# Substitutions in an antibody Fv against a TriTu family immunity protein

The target was a TriTu family immunity protein from Betaproteobacteria.

Target sequence: MRLTESEPSANPSARLDVDAPTAMGRITVWESGDYDAEAIDLQTERSLYTDRGTLREGEEMSKKFSPFFEALGVA

Starting Fv, numbered sequentially along each chain: VH: QVQLKQSGPGLVQPSQSLSITCTVSGFELNEVSTHWVRQSPGKGLEWLGVIAAKGVTEYNTPFTSRLSINKDNSKSQVFFKMNSLQSNDTAIYYCARKEEPLGSYLAYWGQGTLVTVSA VL: DILLTQSPVILSVSPGERVSFSCRASQSISNELHWYQQRTNGSPRLLIKYASRLEDGIPSRFSGSGSGTDFTLSINSVESEDIADYYCQQSKSNSFTFGAGTKLELK

This is the structural model for those sequences.
Amino acid sequence: MRLTESEPSANPSARLDVDAPTAMGRITVWESGDYDAEAIDLQTERSLYTDRGTLREGEEMSKKFSPFFEALGVA
Amino acid sequence: QVQLKQSGPGLVQPSQSLSITCTVSGFELNEVSTHWVRQSPGKGLEWLGVIAAKGVTEYNTPFTSRLSINKDNSKSQVFFKMNSLQSNDTAIYYCARKEEPLGSYLAYWGQGTLVTVSA
Amino acid sequence: DILLTQSPVILSVSPGERVSFSCRASQSISNELHWYQQRTNGSPRLLIKYASRLEDGIPSRFSGSGSGTDFTLSINSVESEDIADYYCQQSKSNSFTFGAGTKLELK
Repeated sequence: MRLTESEPSANPSARLDVDAPTAMGRITVWESGDYDAEAIDLQTERSLYTDRGTLREGEEMSKKFSPFFEALGVA
Repeated sequence: QVQLKQSGPGLVQPSQSLSITCTVSGFELNEVSTHWVRQSPGKGLEWLGVIAAKGVTEYNTPFTSRLSINKDNSKSQVFFKMNSLQSNDTAIYYCARKEEPLGSYLAYWGQGTLVTVSA
Repeated sequence: DILLTQSPVILSVSPGERVSFSCRASQSISNELHWYQQRTNGSPRLLIKYASRLEDGIPSRFSGSGSGTDFTLSINSVESEDIADYYCQQSKSNSFTFGAGTKLELK
């Protein structure tokens, strides 16, 4: 897994890139609470998972993104 | 800079085959998929199929029996072939690609190839 | 296949007016809806991705909204360069489909 943070701005973000043997995925979360999560199959490039929205205050990210990691076969 | 350039327009007789070459620059074909879309007066924009970076192909169901997409990564070329053309296959044919592997939208498009099937 | 229905077929507005384009999906597609502009003799140009994300280089007068089945593209102050056809595309299915388009013209 590789974590990357954006440069300072009005709404900075953090990005997690996940590489699995047959899939890849990315989660991006902004300071505003907006998020984007996507995963694809590396052979076919078909979508395995997609979700976008805004995190609610107090929402636990590990629970929120459990389906993303399951789609990649790493959870 | 990303560019996709298509071979020129074509006149095709009924039941014959169509071949279009999409030559790319500014990226490598083994890094991202290449999609094909056509635009006709009768059906508008139609997704035809894709060749993945790793070479796996997928075709839209109506075209599976007559569409073939191949590529040569070293020449930066994607080859589109469709057999058994009829008059309703008259359209502008485009090659296109996603902005990145994870995107689900087509950010870069070729200039289009007008294909006319004579009546 | 997921059907996308765009309405109206033609929009006629005066320069500077706000205009809205409608795209309705035959089933929920969450936010997997993208908008394109196509000028005469041009290729499609990506405007909005994932219902509301503006593509880099697109003027801020363009915006998108919606989720589920009902989606809207808006131009808050139409300019003459906005004369074009506008298409929605869904990616909920890996077999992409497009709407039939809405033509924008100026009065």

All structures and outcomes here were computed predictions, with no experiments behind them.

## Step 1: heavy-chain A52G/K54T/G103N

Heavy-chain Ala52 rested against target Glu45, Lys54 grazed target Leu42 and Gln43, and Gly103 brushed target Glu38. The variant ranked worse than the starting design, which remained the baseline. No reliable binding pose emerged, though adding one glycine and removing another may have disturbed the loops.

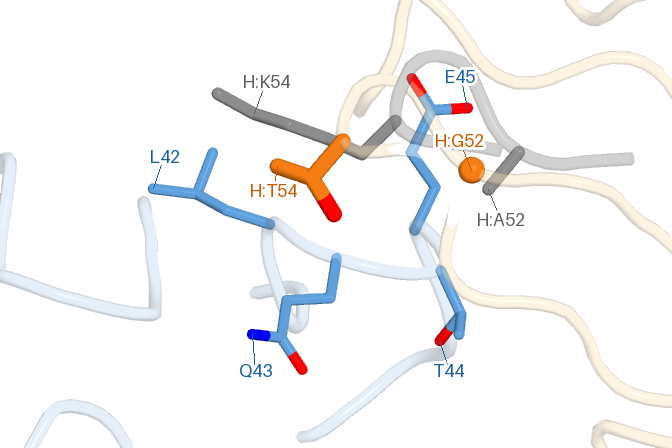
Heavy-chain K54T/A52G near target Leu42 through Glu45, with old side chains gray, new ones orange and target residues blue. In every panel, a dashed line is a polar contact in that particular model; the discussion ignores those that don't recur across predictions.

## Step 2: heavy-chain L102N, light-chain A51W/N94Y

Heavy-chain Leu102 lay across target Met24, Arg26, Glu38, Ala39 and Ile40. Light-chain Ala51 had no steady contact, while Asn94 touched target Arg46 and hydrogen-bonded to the target's Ser47 backbone. This set underperformed in silico. Its placement was uncertain, but polar asparagine plausibly suited leucine's partly hydrophobic patch poorly.

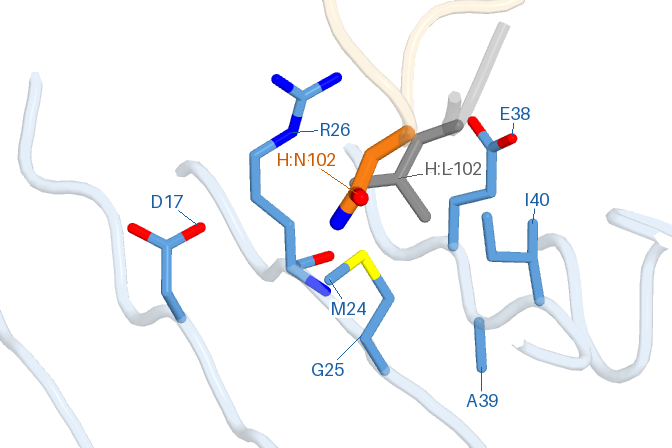
Heavy-chain L102N among target Met24, Arg26, Glu38 and Ile40.

## Step 3: heavy-chain S33M/E58W, light-chain E32Q

Heavy-chain Ser33 hydrogen-bonded to target Glu45, heavy-chain Glu58 formed a salt bridge with target Arg46, and light-chain Glu32 hydrogen-bonded to target Thr50. Replacing them was expected to hurt. The complex could not be modelled confidently, but bulky methionine and tryptophan probably could not reproduce the polar pairings.

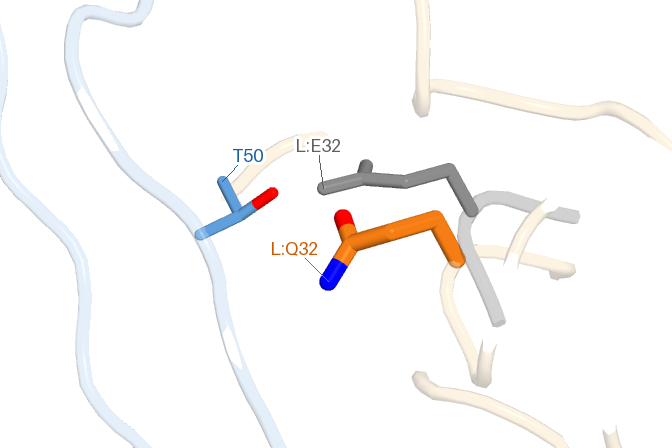
Light-chain E32Q beside target Thr50.

## Step 4: heavy-chain A52N/L102D, light-chain Y50D

Heavy-chain Ala52 touched target Glu45, and Leu102 covered the target's Met24/Ile40 patch. Light-chain Tyr50 hydrogen-bonded to target Glu38 and leaned on target Arg52. The result ranked worse and had no dependable pose. Both aspartates would have removed packing surface and brought negative charge near target Glu38, a possible source of repulsion.

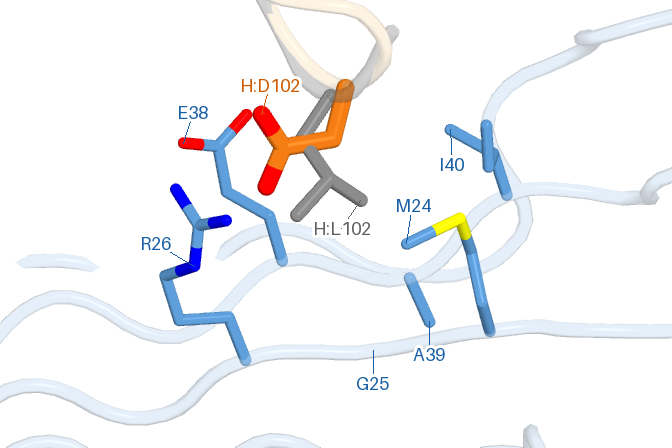
Heavy-chain L102D, overlaid on the baseline pose, near target Met24, Arg26, Glu38 and Ile40.

## Step 5: heavy-chain A52T/A107L, light-chain N94D

Heavy-chain Ala52 sat against target Glu45, Ala107 had no steady partner, and light-chain Asn94 met target Arg46 and Ser47. This combination outperformed the start in silico and became the baseline.

Heavy-chain Thr52 hydrogen-bonded to the target's Gln43 backbone and packed against its Thr44 and Glu45, while heavy-chain Leu107 stayed off the interface. Light-chain Asp94 traded the backbone bond for a salt bridge with target Arg46. A closer fit to this target loop probably outweighed light-chain Tyr50 losing its bond to target Glu38, although no substitution was tested alone.

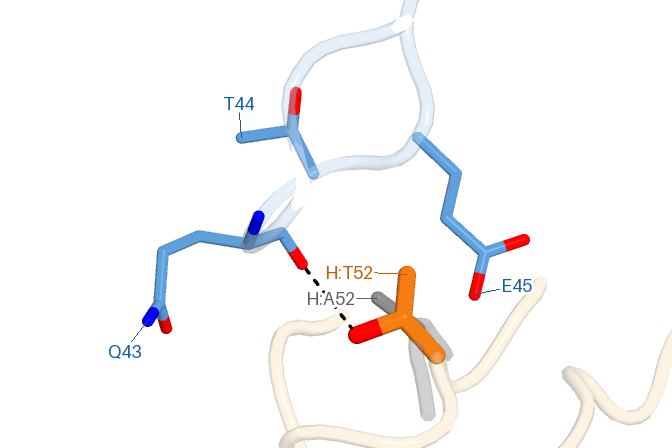
Heavy-chain A52T beside target Gln43, Thr44 and Glu45.

## Step 6: heavy-chain S33G/E100D

Heavy-chain Ser33 hydrogen-bonded to target Glu45, and Glu100 paired with target Arg26. Shortening both was expected to help, and both substitutions were carried forward.

Heavy-chain Gly33 now bonded to target Glu45 through its backbone, and Asp100 kept the salt bridge. Light-chain Glu32 and Tyr50 gained hydrogen bonds to target Thr50 and Arg52, respectively, while heavy-chain Lys98 lost its bridge to target Glu45. The smaller residues may have let the Fv settle more snugly.

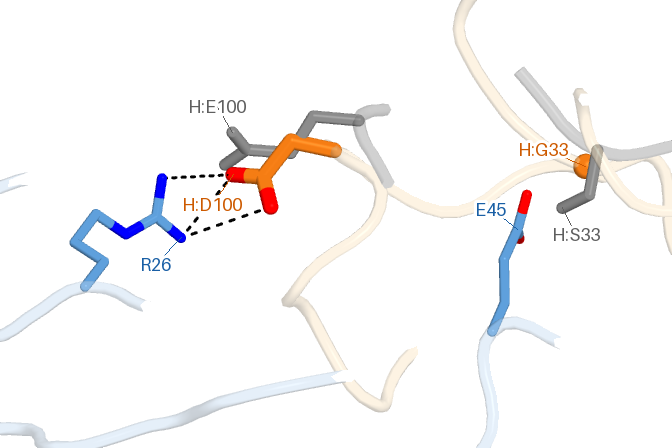
Heavy-chain E100D/S33G with target Arg26 and Glu45.

## Step 7: heavy-chain P101A, light-chain N31E/Y50F

Heavy-chain Pro101 grazed target Ile40. Light-chain Asn31 brushed target Arg52, which light-chain Tyr50 both packed against and hydrogen-bonded to. The ranking was about unchanged, so the baseline stood. Heavy-chain Ala101 remained peripheral, light-chain Glu31 made no steady contact, and light-chain Phe50 kept the packing, suggesting that the tyrosine hydroxyl was dispensable.

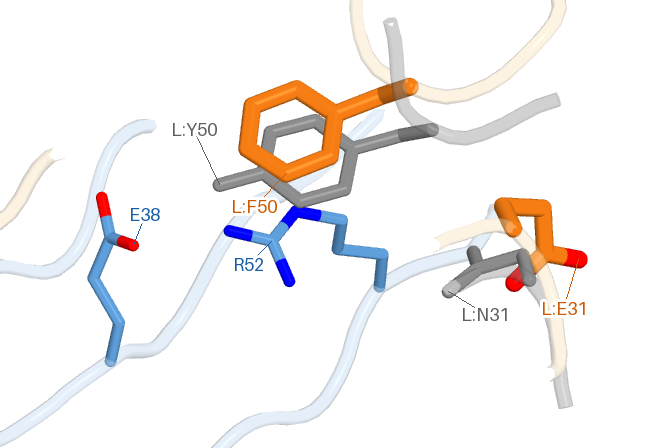
Light-chain Y50F/N31E near target Glu38 and Arg52.

## Step 8: heavy-chain T52A/K54L/P101G

Heavy-chain Thr52 held the target's Gln43–Glu45 stretch, Lys54 lay against target Gln43, and Pro101 skimmed target Ile40. The variant ranked far worse.

Heavy-chain Ala52 still packed but lacked threonine's hydrogen bond, and Gly101 made only glancing contact. Heavy-chain Leu54 reached target Thr22, Leu42 and Gln43, while heavy-chain Ala53 switched its backbone bond from target Glu45 to Leu42. The new contacts apparently came with a less favorable loop position, and glycine may have added unwanted flexibility.

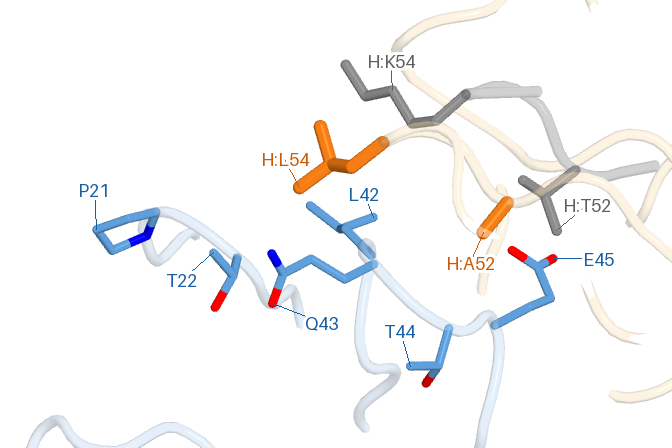
Heavy-chain T52A/K54L near target Thr22 and Leu42 through Glu45.

## Step 9: heavy-chain E99L/G103A, light-chain N31T

Heavy-chain Glu99 and Gly103 had no steady target contacts, and light-chain Asn31 only brushed target Arg52. Together the substitutions ranked better, giving a new baseline.

The contacts did not explain why. Heavy-chain Leu99 stayed off the target, Ala103 grazed target Arg26, and light-chain Thr31 remained marginal. Light-chain Glu32 and Tyr50 even lost their hydrogen bonds from step 6. An effect on the shape of CDR-H3 was one possibility.

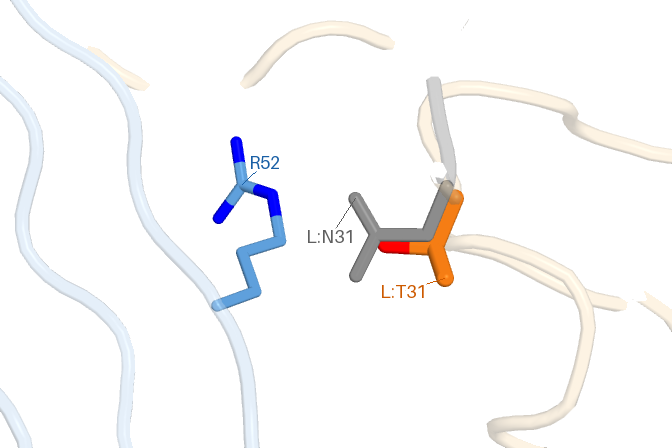
Light-chain N31T beside target Arg52.

## Step 10: heavy-chain G33S/P101L/A103S

Heavy-chain Gly33 lightly touched target Glu45, Pro101 skimmed target Ile40 and Glu45, and Ala103 grazed target Arg26. The set was expected to make little difference and was not kept. Heavy-chain Ser33 hydrogen-bonded to target Glu45, Leu101 packed against target Met24 and Glu45, and Ser103 stayed marginal. Losing proline's rigidity may have offset the added contacts.

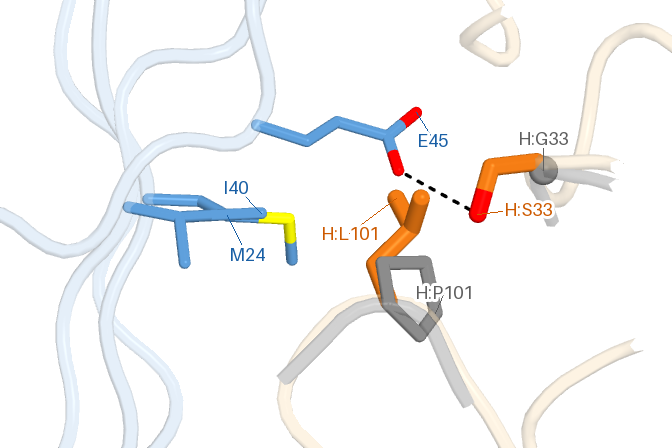
Heavy-chain P101L/G33S with target Met24, Ile40 and Glu45.

## Step 11: heavy-chain T34I, light-chain S52T

Neither heavy-chain Thr34 nor light-chain Ser52 touched the target consistently. The variant roughly tied with the baseline, which was retained. Neither replacement made steady contact either, which probably explained the tolerance.

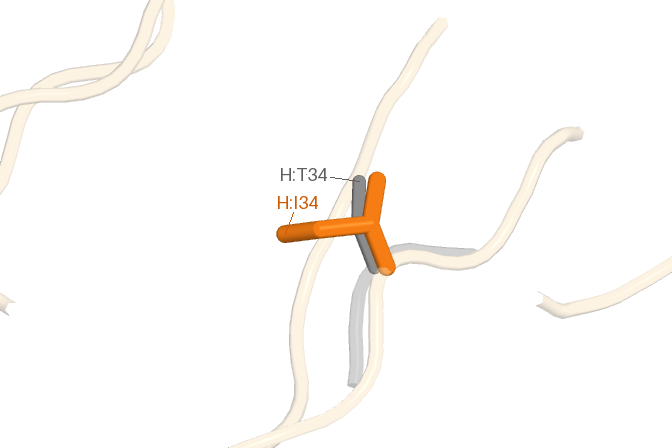
Heavy-chain T34I, with no target residue close enough to draw.

## Step 12: heavy-chain G33D/D100G

Heavy-chain Gly33 sat just within reach of target Glu45, and Asp100 bridged to target Arg26. The pair underperformed badly in silico and gave no trustworthy pose. It likely set one acid against another at target Glu45 while depriving target Arg26 of a partner. Net charge was unchanged, but its placement was not.

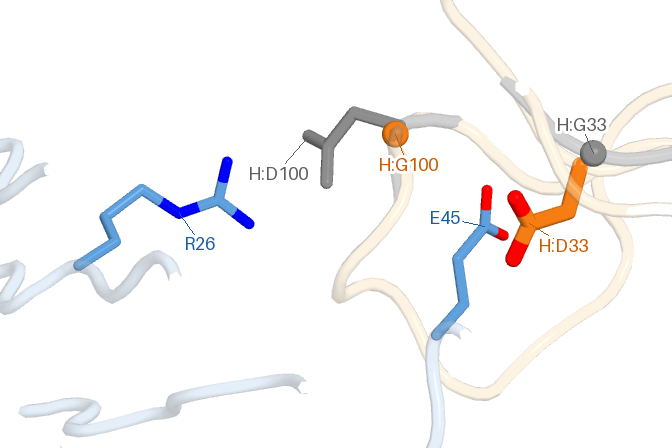
Heavy-chain D100G/G33D, overlaid on the baseline pose, with target Arg26 and Glu45.

## Step 13: heavy-chain P101L, light-chain K92I/S95D

Heavy-chain Pro101 skimmed target Ile40 and Glu45, while light-chain Lys92 and Ser95 lacked steady contacts. This variant ranked about level, leaving the baseline in place. Heavy-chain Leu101 packed against target Met24, Ile40 and Glu45, and heavy-chain Gly33 regained its backbone bond. As in step 10, extra packing here brought no evident benefit.

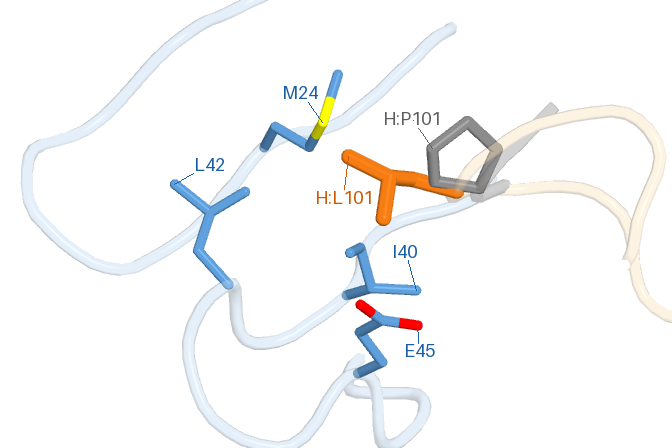
Heavy-chain P101L among target Met24, Ile40, Leu42 and Glu45.

## Step 14: heavy-chain A53R/P101F, light-chain R53Q

Heavy-chain Ala53 bonded through its backbone to target Glu45, and Pro101 grazed target Ile40 and Glu45. Light-chain Arg53 lay against target Trp30 and formed a salt bridge with target Asp36, despite the like charge of target Arg52 nearby. These substitutions were expected to hurt considerably.

Heavy-chain Arg53 kept the backbone bond, but light-chain Gln53 had no steady contact. Heavy-chain Phe101 packed against target Met24 and Ile40, while Leu102 lost contact with target Gly25 and Ala39. Losing the light-chain arginine was a plausible cause, as was crowding by the larger heavy-chain residues.

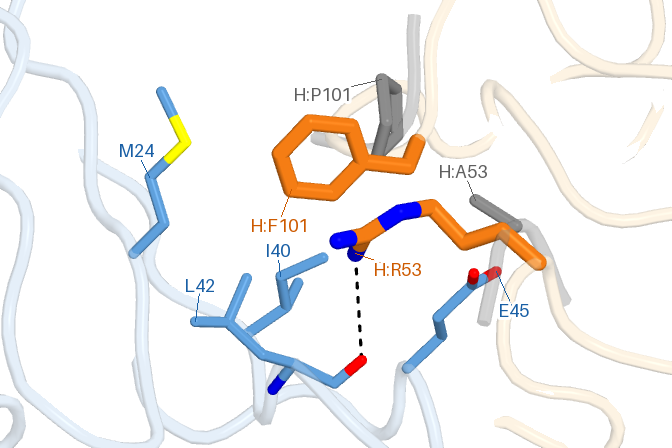
Heavy-chain P101F/A53R near target Met24, Ile40, Leu42 and Glu45.

## Step 15: heavy-chain G33P/E58D/D100G

Heavy-chain Gly33 brushed target Glu45, while heavy-chain Glu58 and Asp100 paired with target Arg46 and Arg26, respectively. The design ranked far worse and could not be placed reliably. Glycine could form no salt bridge, aspartate may have fallen short of target Arg46, and proline lacked a backbone NH to offer target Glu45.

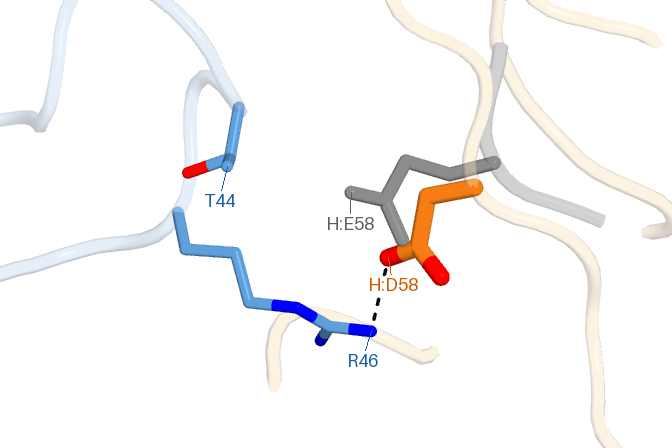
Heavy-chain E58D near target Thr44 and Arg46.

## Step 16: heavy-chain G33S/D100E, light-chain T31N

Heavy-chain Gly33 grazed target Glu45, Asp100 bridged to target Arg26, and light-chain Thr31 brushed target Arg52. Restoring the starting residues underperformed by a wide margin in silico.

The contacts offered no explanation. Heavy-chain Ser33 and Lys98 regained their bonds to target Glu45, heavy-chain Glu100 kept the bridge, and light-chain Asn31 packed against target Arg52. Since G33S had been tolerated among other substitutions in step 10, suspicion fell tentatively on D100E, T31N or the combination.

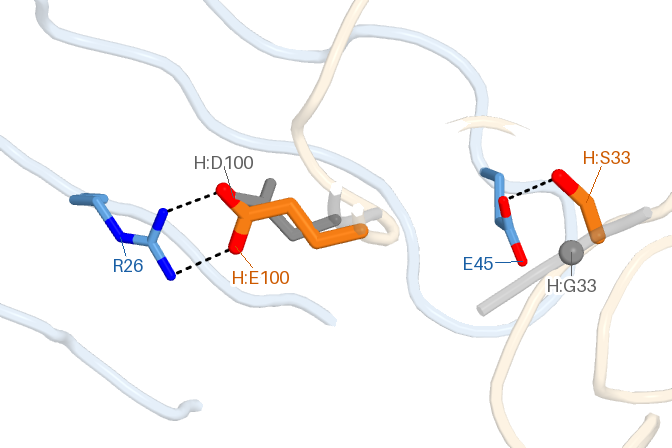
Heavy-chain D100E/G33S with target Arg26 and Glu45.

## The resulting design and what the target wants

The best design came from step 9 and ranked far better than the start. It carried heavy-chain S33G/A52T/E99L/E100D/G103A/A107L and light-chain N31T/N94D.

Final sequence: VH: QVQLKQSGPGLVQPSQSLSITCTVSGFELNEVGTHWVRQSPGKGLEWLGVITAKGVTEYNTPFTSRLSINKDNSKSQVFFKMNSLQSNDTAIYYCARKLDPLASYLLYWGQGTLVTVSA VL: DILLTQSPVILSVSPGERVSFSCRASQSISTELHWYQQRTNGSPRLLIKYASRLEDGIPSRFSGSGSGTDFTLSINSVESEDIADYYCQQSKSDSFTFGAGTKLELK

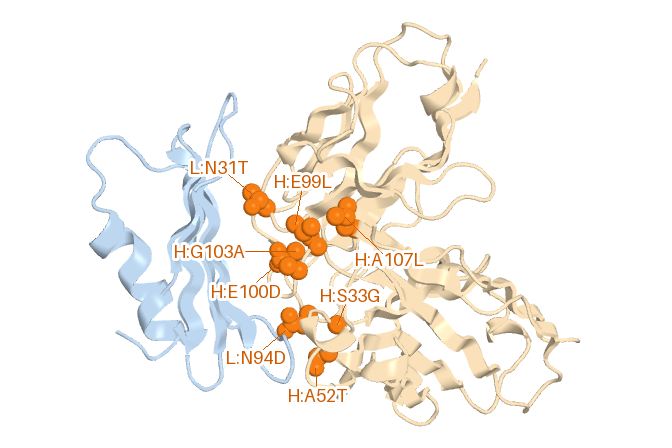
The final complex, with the target pale blue, the binder pale orange and side chains that differ from the start as orange spheres.

On the target's strands, the predictions favored a hydrophobic heavy-chain Leu102 over target Met24 and Ile40, with a short acid, heavy-chain Asp100, at target Arg26. In the confidently modelled final interface, light-chain Arg53 met target Trp30 and Asp36, while light-chain Glu32 and Tyr50 offered target Arg52 an acid and an aromatic ring.

Along the target's Gln43–Ser47 loop, they favored small heavy-chain residues: Gly33, hydrogen-bonding Thr52, and Ala53, whose backbone engaged target Glu45. Heavy-chain Lys54 and Val56 added packing. Acids suited target Arg46, with heavy-chain Glu58 forming the salt bridge and light-chain Asp94, in the final model, packing alongside and bonding to the target's Ser47 backbone.

The predictions disfavored combinations that made heavy-chain position 102 polar, removed the charge at heavy-chain 58 or 100 or light-chain 53, or put methionine, aspartate or proline at heavy-chain 33. Substitutions always came in groups, so these preferences were inferences, and added contacts alone did not ensure better predicted binding.